User: The target is a Rieske domain-containing protein from Bacteroidota: MTTIKKFYLLLISLFIFSSCAEENPEVFVDELPLPDPFQLSLNLDLVSYQSLQFEKNVILEDYGLNGIIVVKKSDFDYAAFERTCPYEPEKECSIISMNAGQQYLECECGNSFYNLSGYPTNSPSPRKLREYYTSLSGNTLYIDNTIVSSPNQ

The starting design is a 93-residue minibinder: MLKIYKGPIEPEEQQNKMGIYNPKKGEAIYVDEDSMTPEELEEYEELMEEFGRRVSIERGEDPDKPFPIPPDAPLEEQERYWKLLEKFLKEKE

The predicted pose of the binder on its target:
Amino acid sequence: MTTIKKFYLLLISLFIFSSCAEENPEVFVDELPLPDPFQLSLNLDLVSYQSLQFEKNVILEDYGLNGIIVVKKSDFDYAAFERTCPYEPEKECSIISMNAGQQYLECECGNSFYNLSGYPTNSPSPRKLREYYTSLSGNTLYIDNTIVSSPNQ
Amino acid sequence: MLKIYKGPIEPEEQQNKMGIYNPKKGEAIYVDEDSMTPEELEEYEELMEEFGRRVSIERGEDPDKPFPIPPDAPLEEQERYWKLLEKFLKEKE
């Protein structure tokens, strides 16, 4: 009786002590899956890409998870974002598009808004849009599936 | 510890911060996510979802659907939510 009771107390204390360490999860701010690999070269002089100049965006549906949206931030500053919304991404409506006034990006669920740099604004979402690497050389915009982890990267 | 900033901001600078902008005051309430841990980012998400529920209640709408404030909402509506946000954040101190 006494020996078994002492043994239970030992087992209980061992379980309690195992809880002292807090492990930080692997550092991905972005919890979306990886896309299929892609590398793109957009000749911005082509008629196909006139929407970048007039509507400040173009949608490329065949890349990323649910397409990518390419945004013209200024004459020499472009960005490419994953169209899957980082807030509630499992929803069918979790697709990013530019608002009619070309002032911000919005999730079509109506539940989150993002500025043209992909930062959440005026919304409960704490997650930036997933940004893909871009490089402008002359009038050719190169885009690939390398994920930009930080604006300072 | 989650750090929330409030102060003057130029519209150009606002483009690089996560938060809420008051164009009438030229001020923002924002965080610097590049300096935040995953735990602080989760804390911010929970805080902003709670604020969104507070806004839905104020509108007489479903509190289980946090209200996002569109960036182009009417200025009077934006100022109303700014005052509510200031009060909400003081309650969390």
């Amino acid at each position: 009786m006494t020996t078994i009771k002492k043994f239970y107390l030992l087992l209980i204390s061992l379980f309690i002590f195992s809880s002292c360490a807090e492990e930080n999860p692997e550092v991905f701010v972005d919890e979306l899956p990886l896309p299929d690999p892609f590398q793109l070269s957009l000749n911005l002089d082509l008629v196909s890409y006139q929407s970048l100049q007039f509507e400040k965006n173009v949608i490329l549906e065949d890349y990323g998870l649910n397409g990518i949206i390419v945004v013209k931030k200024s004459d020499f500053d472009y960005a490419a974002f994953e169209r899957t919304c980082p807030y509630e991404p499992e929803k069918e409506c979790s697709i990013i598009s530019m608002n009619a006034g070309q002032q911000y990006l919005e999730c079509e669920c109506g539940n989150s808004f993002y500025n043209l740099s992909g930062y959440p604004t005026n919304s409960p979402s704490p997650r930036k849009l997933r940004e893909y690497y871009t490089s402008l050389s002359g009038n050719t915009l190169y885009i690939d599936n390398t994920i930009v982890s930080s604006p300072n990267q | 510890m989650l750090k929330i900033y409030k102060g003057p901001i130029e519209p150009e600078e606002q483009q690089n911060k996560m938060g809420i902008y008051n164009p009438k005051k030229g001020e923002a309430i924002y965080v610097d996510e590049d300096s935040m841990t995953p735990e602080e980012l989760e804390e911010y998400e929970e805080l902003m979802e709670e604020f969104g529920r507070r806004v839905s209640i104020e509108r007489g709408e479903d509190p289980d659907k946090p209200f996002p404030i569109p960036p182009d909402a009417p200025l009077e509506e934006q100022e109303r939510y700014w005052k509510l946000l200031e009060k909400f954040l003081k309650e969390k101190e």

How does it sit?

Expert: All structures and outcomes here are computed predictions, not measurements. The binder lies mostly against target loops. Its second strand follows target Pro120 to Asn122, its second helix meets target Pro124, Pro126 and Arg127, and its loop from Pro68 to Asp72 covers target Tyr104, Phe113 and Asn122.

User: What happens in a trial with methionine in place of Glu49 and lysine in place of Pro70?

Expert: The pair is predicted to stabilize the complex and becomes the running best. In the second helix, Glu49 only grazes target Pro124, whereas the nonpolar methionine settles against both that ring and target Tyr87. Loop residue Lys70 keeps proline's contact with target Phe113. This trial cannot divide the credit between the swaps.

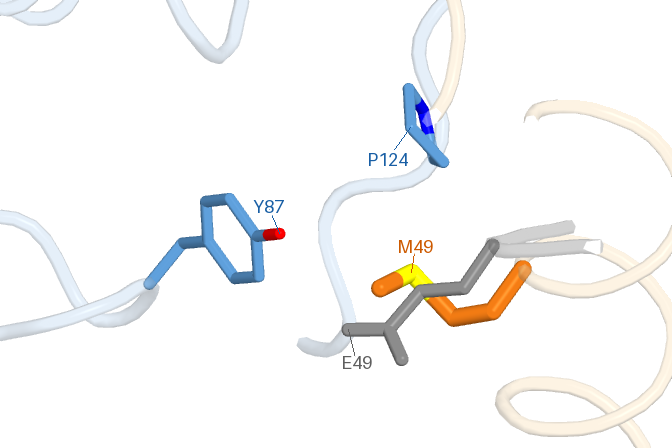
Methionine in place of Glu49 beside target Tyr87 and Pro124, with the old side chain gray, the new orange and target residues blue. These views use one predicted model apiece and draw its polar contacts as dashes; only those that persist from model to model count as bonds in the text.

User: What about phenylalanine in place of Glu33?

Expert: That swap is predicted to destabilize the complex. This loop position stays against target Tyr119 but trades target Pro151 for Pro120. Possibly the site prefers a side chain with a polar group.

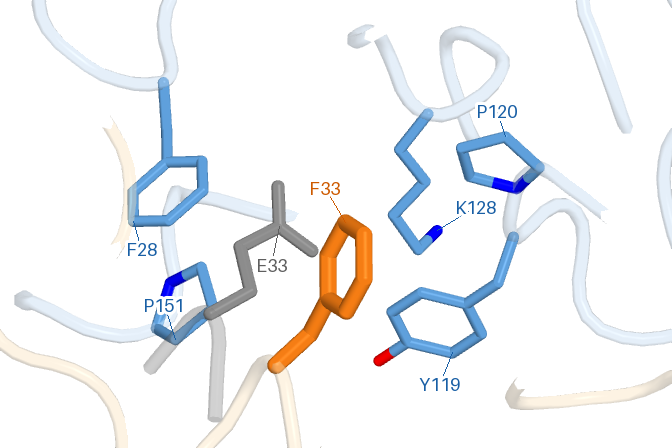
Phenylalanine in place of Glu33, near target Tyr119, Pro120 and Pro151.

User: And asparagine in place of Met49?

Expert: The prediction is a destabilized complex. Shorter and polar, asparagine only skims target Tyr87 and Pro124, so it probably gives up methionine's hydrophobic cover of those rings.

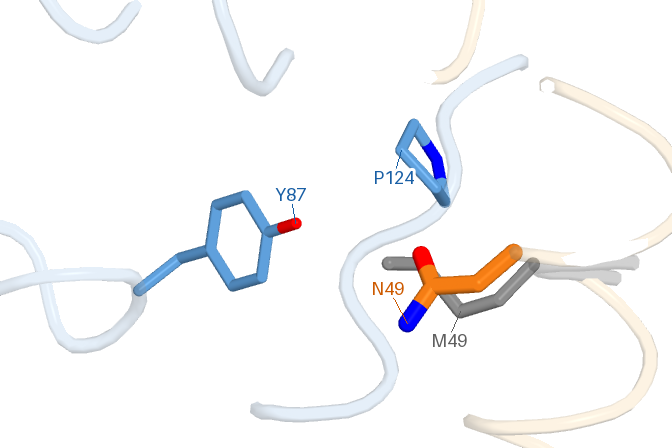
Asparagine in place of Met49, beside target Tyr87 and Pro124.

User: How about serine in place of Ile69 and histidine in place of Pro71?

Expert: Together they are predicted to destabilize the complex greatly, and the binder sits differently. Ile69 lies against target Asn122 and shares a backbone hydrogen bond with it, while Ser69 has no lasting contact. Position 71 leaves target Tyr104 and Phe113, with histidine hydrogen bonding to target Asp45 and the Leu44 backbone. The original nonpolar pair probably helps seat the loop.

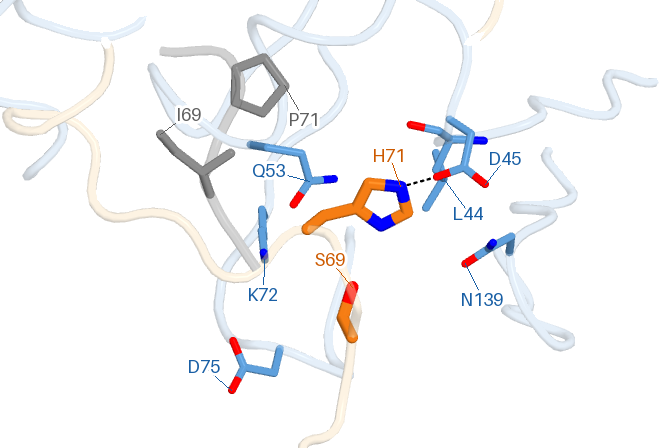
Serine in place of Ile69 and histidine in place of Pro71 near target Leu44, Asp45 and Gln53, with the old binder overlaid on the new pose.

User: Tyrosine in place of Gln15, with leucine in place of Ile69?

Expert: This trial is predicted to destabilize the complex. In the first helix, tyrosine rests on target Leu116 and still bonds to Ser117, but loses glutamine's hydrogen bonds to target Asn115 and Leu116. Leu69 keeps the backbone bond to target Asn122 without isoleucine's close fit. Either loss could matter.

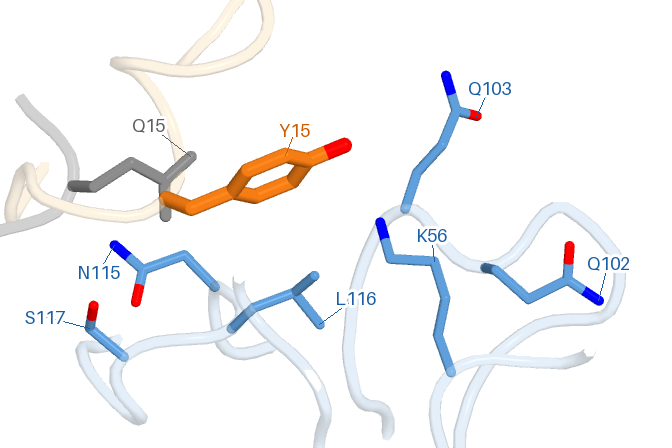
Tyrosine in place of Gln15, near target Asn115, Leu116 and Ser117.

User: What of phenylalanine in place of Met49 and glutamine in place of Tyr81?

Expert: These swaps are predicted to destabilize the complex. Phe49 retains target Tyr87 but moves from Pro124 to Pro126. In the third helix, Gln81 loses tyrosine's faint contact with target Asn122 and Ser123. Neither effect is isolated.

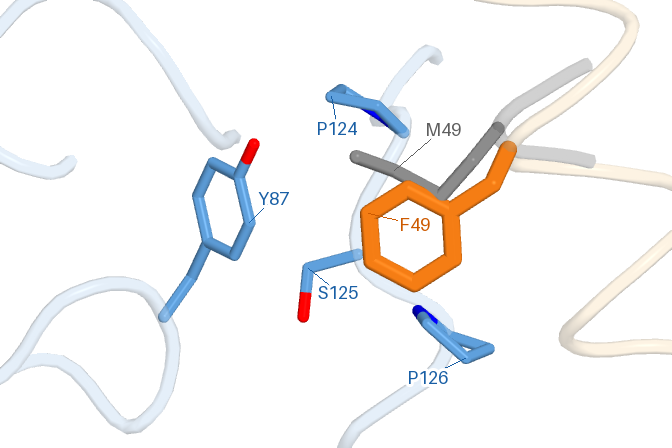
Phenylalanine in place of Met49, near target Tyr87, Pro124 and Pro126.

User: Valine in place of Met18 and alanine in place of Ile20?

Expert: A large destabilization is predicted, and the binder shifts. These strand positions originally lean on target Pro120 and Asn122 respectively, and the smaller replacements hardly reach them. The strand seems to need nonpolar bulk to stay seated.

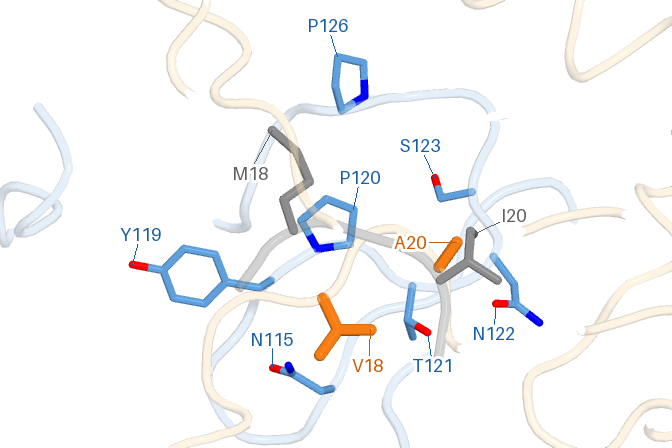
Valine in place of Met18 and alanine in place of Ile20, near target Tyr119, Pro120 and Asn122.

User: What does alanine in place of Asp72 do?

Expert: It is predicted to destabilize the complex sharply. Alanine still touches target Tyr104 but cannot accept its hydrogen bond as aspartate does. That bond looks important, since new backbone bonds elsewhere do not compensate, though binder Ile69 also loses its snug fit against target Asn122.

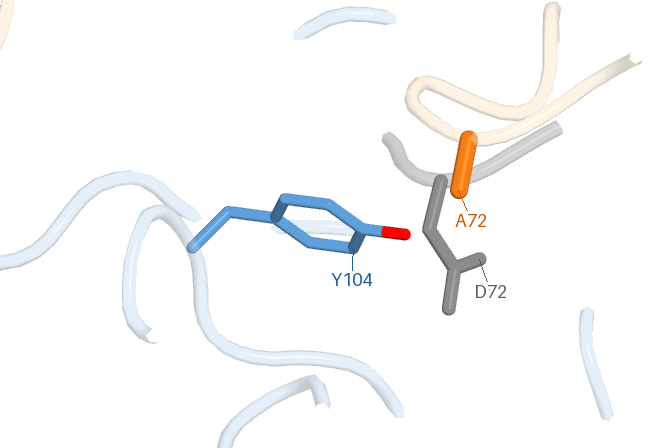
Alanine in place of Asp72 beside target Tyr104, with the old binder overlaid on the new pose.

User: And glutamate in place of Lys70?

Expert: Reversing this charge is predicted to destabilize the complex. Both side chains lie against target Phe113, so the local contacts do not explain it. Next door, binder Ile69 again loosens against target Asn122.

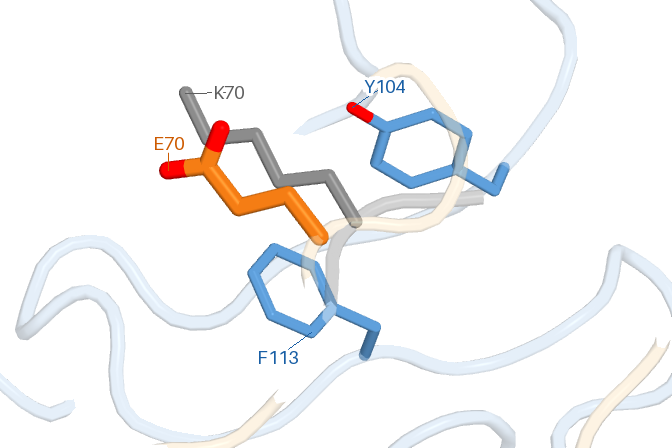
Glutamate in place of Lys70, near target Tyr104 and Phe113.

User: How does tryptophan in place of Met49 fare?

Expert: The complex is predicted to be destabilized. Tryptophan meets target Tyr87 and Pro124 as methionine does, while binder Gln15 loses its bond to the target's Leu116 backbone. A flexible chain may suit this spot better than a bulky ring.

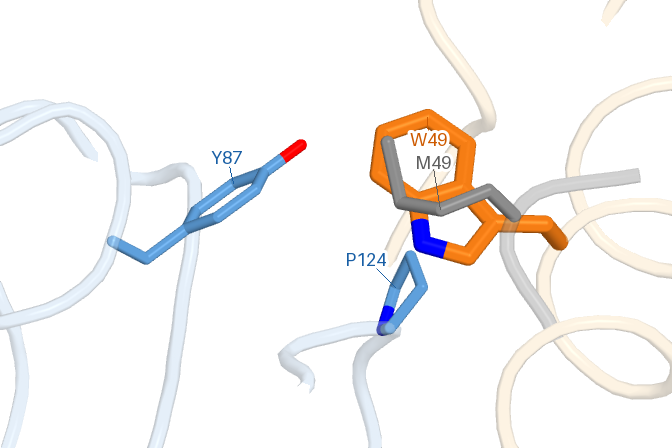
Tryptophan in place of Met49, beside target Tyr87 and Pro124.

User: Alanine in place of Lys17, plus leucine in place of Ile20?

Expert: The combination is predicted to destabilize the complex. Loop residue Ala17 gains a backbone hydrogen bond to target Asn115, which lysine only brushes. Leu20 keeps isoleucine's contact with target Asn122, although binder Ile69 fits less closely there. The contacts offer no clear cause.

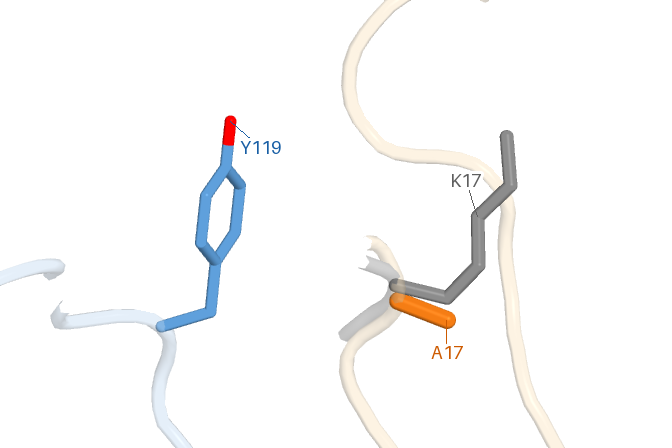
Alanine in place of Lys17, near target Tyr119.

User: What about tryptophan in place of Lys70?

Expert: This swap is predicted to destabilize the complex severely. Contact with target Phe113 persists, but binder Pro68 parts from target Asn111. The large ring may disturb the loop, though that hardly explains the size of the effect.

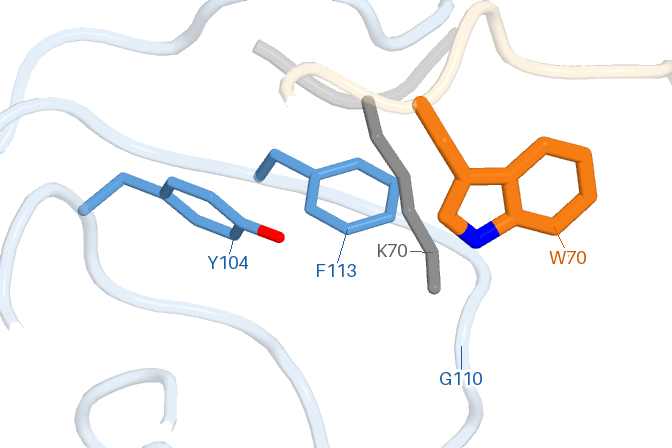
Tryptophan in place of Lys70, near target Tyr104, Gly110 and Phe113.

User: And glutamate in place of Lys83?

Expert: It is predicted to stabilize the complex and joins the running best. Neither residue at this third-helix position keeps contact with the target. Elsewhere, binder Gly19 gains a backbone bond with target Asn122, and binder Glu33 a salt bridge with target Lys128. The benefit is presumably indirect, perhaps through charge or the binder's fold.

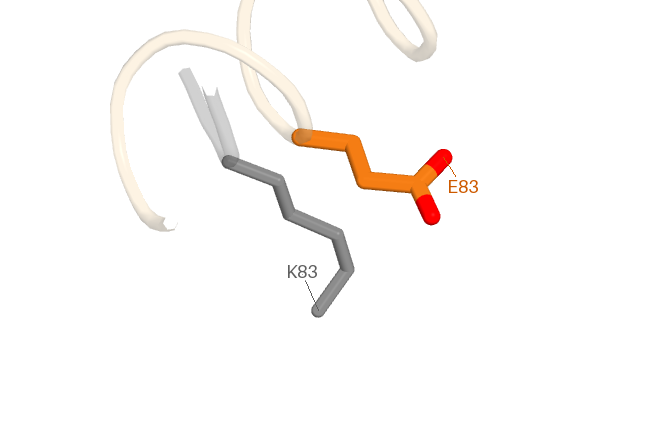
Glutamate in place of Lys83, with no target residue near enough to draw.

User: Tyrosine in place of Glu33 and phenylalanine in place of Glu45?

Expert: Together they are predicted to stabilize the complex, and both carry forward. Tyr33 stays against target Tyr119 and Lys128, replacing the salt bridge with a hydrogen bond to the Lys128 backbone, which a phenylalanine side chain could not make. In the second helix, Glu45 meets only target Pro126, while Phe45 also covers Tyr87, Pro124 and Ser125. An aromatic ring plausibly suits that proline-rich patch, but neither swap is tested alone.

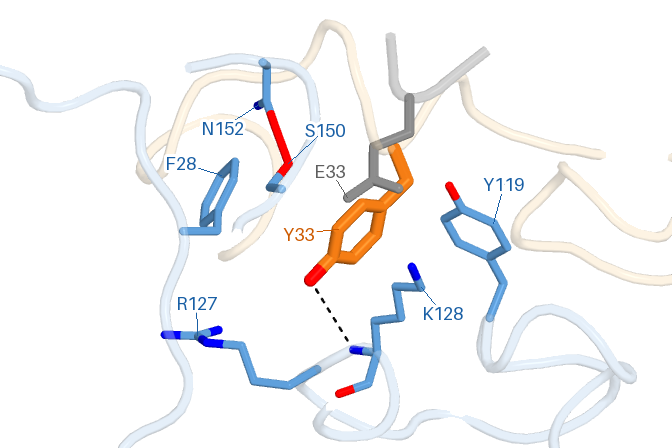
Tyrosine in place of Glu33, near target Phe28, Tyr119 and Lys128.

User: What of methionine in place of Leu85?

Expert: Destabilization is predicted, so leucine stays. Neither side chain engages the target from this third-helix position, leaving the result unexplained by interface contacts.

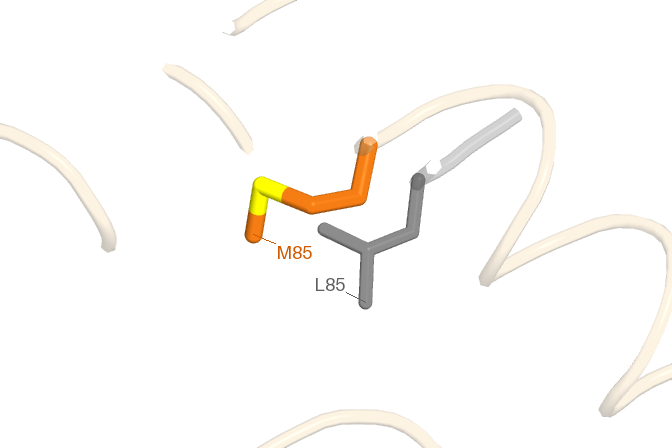
Methionine in place of Leu85, with no target residue near enough to draw.

User: Which design is best overall?

Expert: The one carrying Tyr33, Phe45, Met49, Lys70 and Glu83, which together are predicted to stabilize the complex greatly relative to the start: MLKIYKGPIEPEEQQNKMGIYNPKKGEAIYVDYDSMTPEELEEYFELMMEFGRRVSIERGEDPDKPFPIKPDAPLEEQERYWELLEKFLKEKE

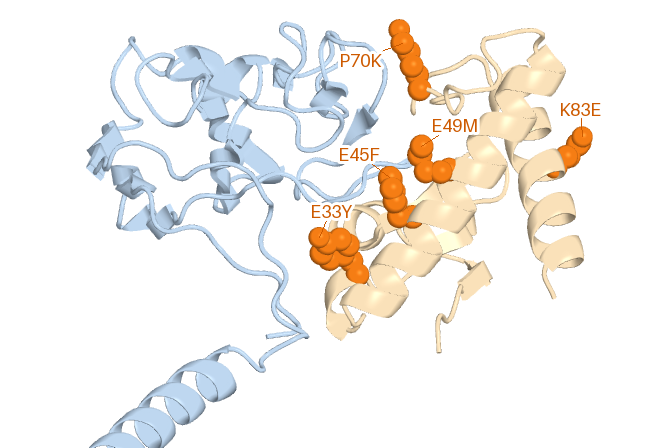
The final complex, with the target pale blue, the binder pale orange and side chains that differ from the start as orange spheres.

User: What does this target want from a binder?

Expert: The predictions favor nonpolar cover over target Tyr87 and Pro124 to Pro126, supplied by an aromatic ring at binder position 45 and flexible methionine at 49. At binder position 33, they favor tyrosine, at least alongside Phe45, with its ring against target Tyr119 and a hydrogen bond to Lys128.

They also favor keeping the binder's apparent anchors: Gln15 for hydrogen bonds, Met18 and Ile20 for bulk along the strand, Ile69 and Pro71 to seat the loop, and Asp72 to bond with target Tyr104. Lysine is preferred at 70, and glutamate at 83, away from the interface.

They disfavor asparagine or tryptophan at 49, phenylalanine alone at 33 and glutamate at 70. The largest predicted penalties come from shrinking 18 and 20 together, making 69 and 71 polar together, putting tryptophan at 70, or removing the carboxylate at 72.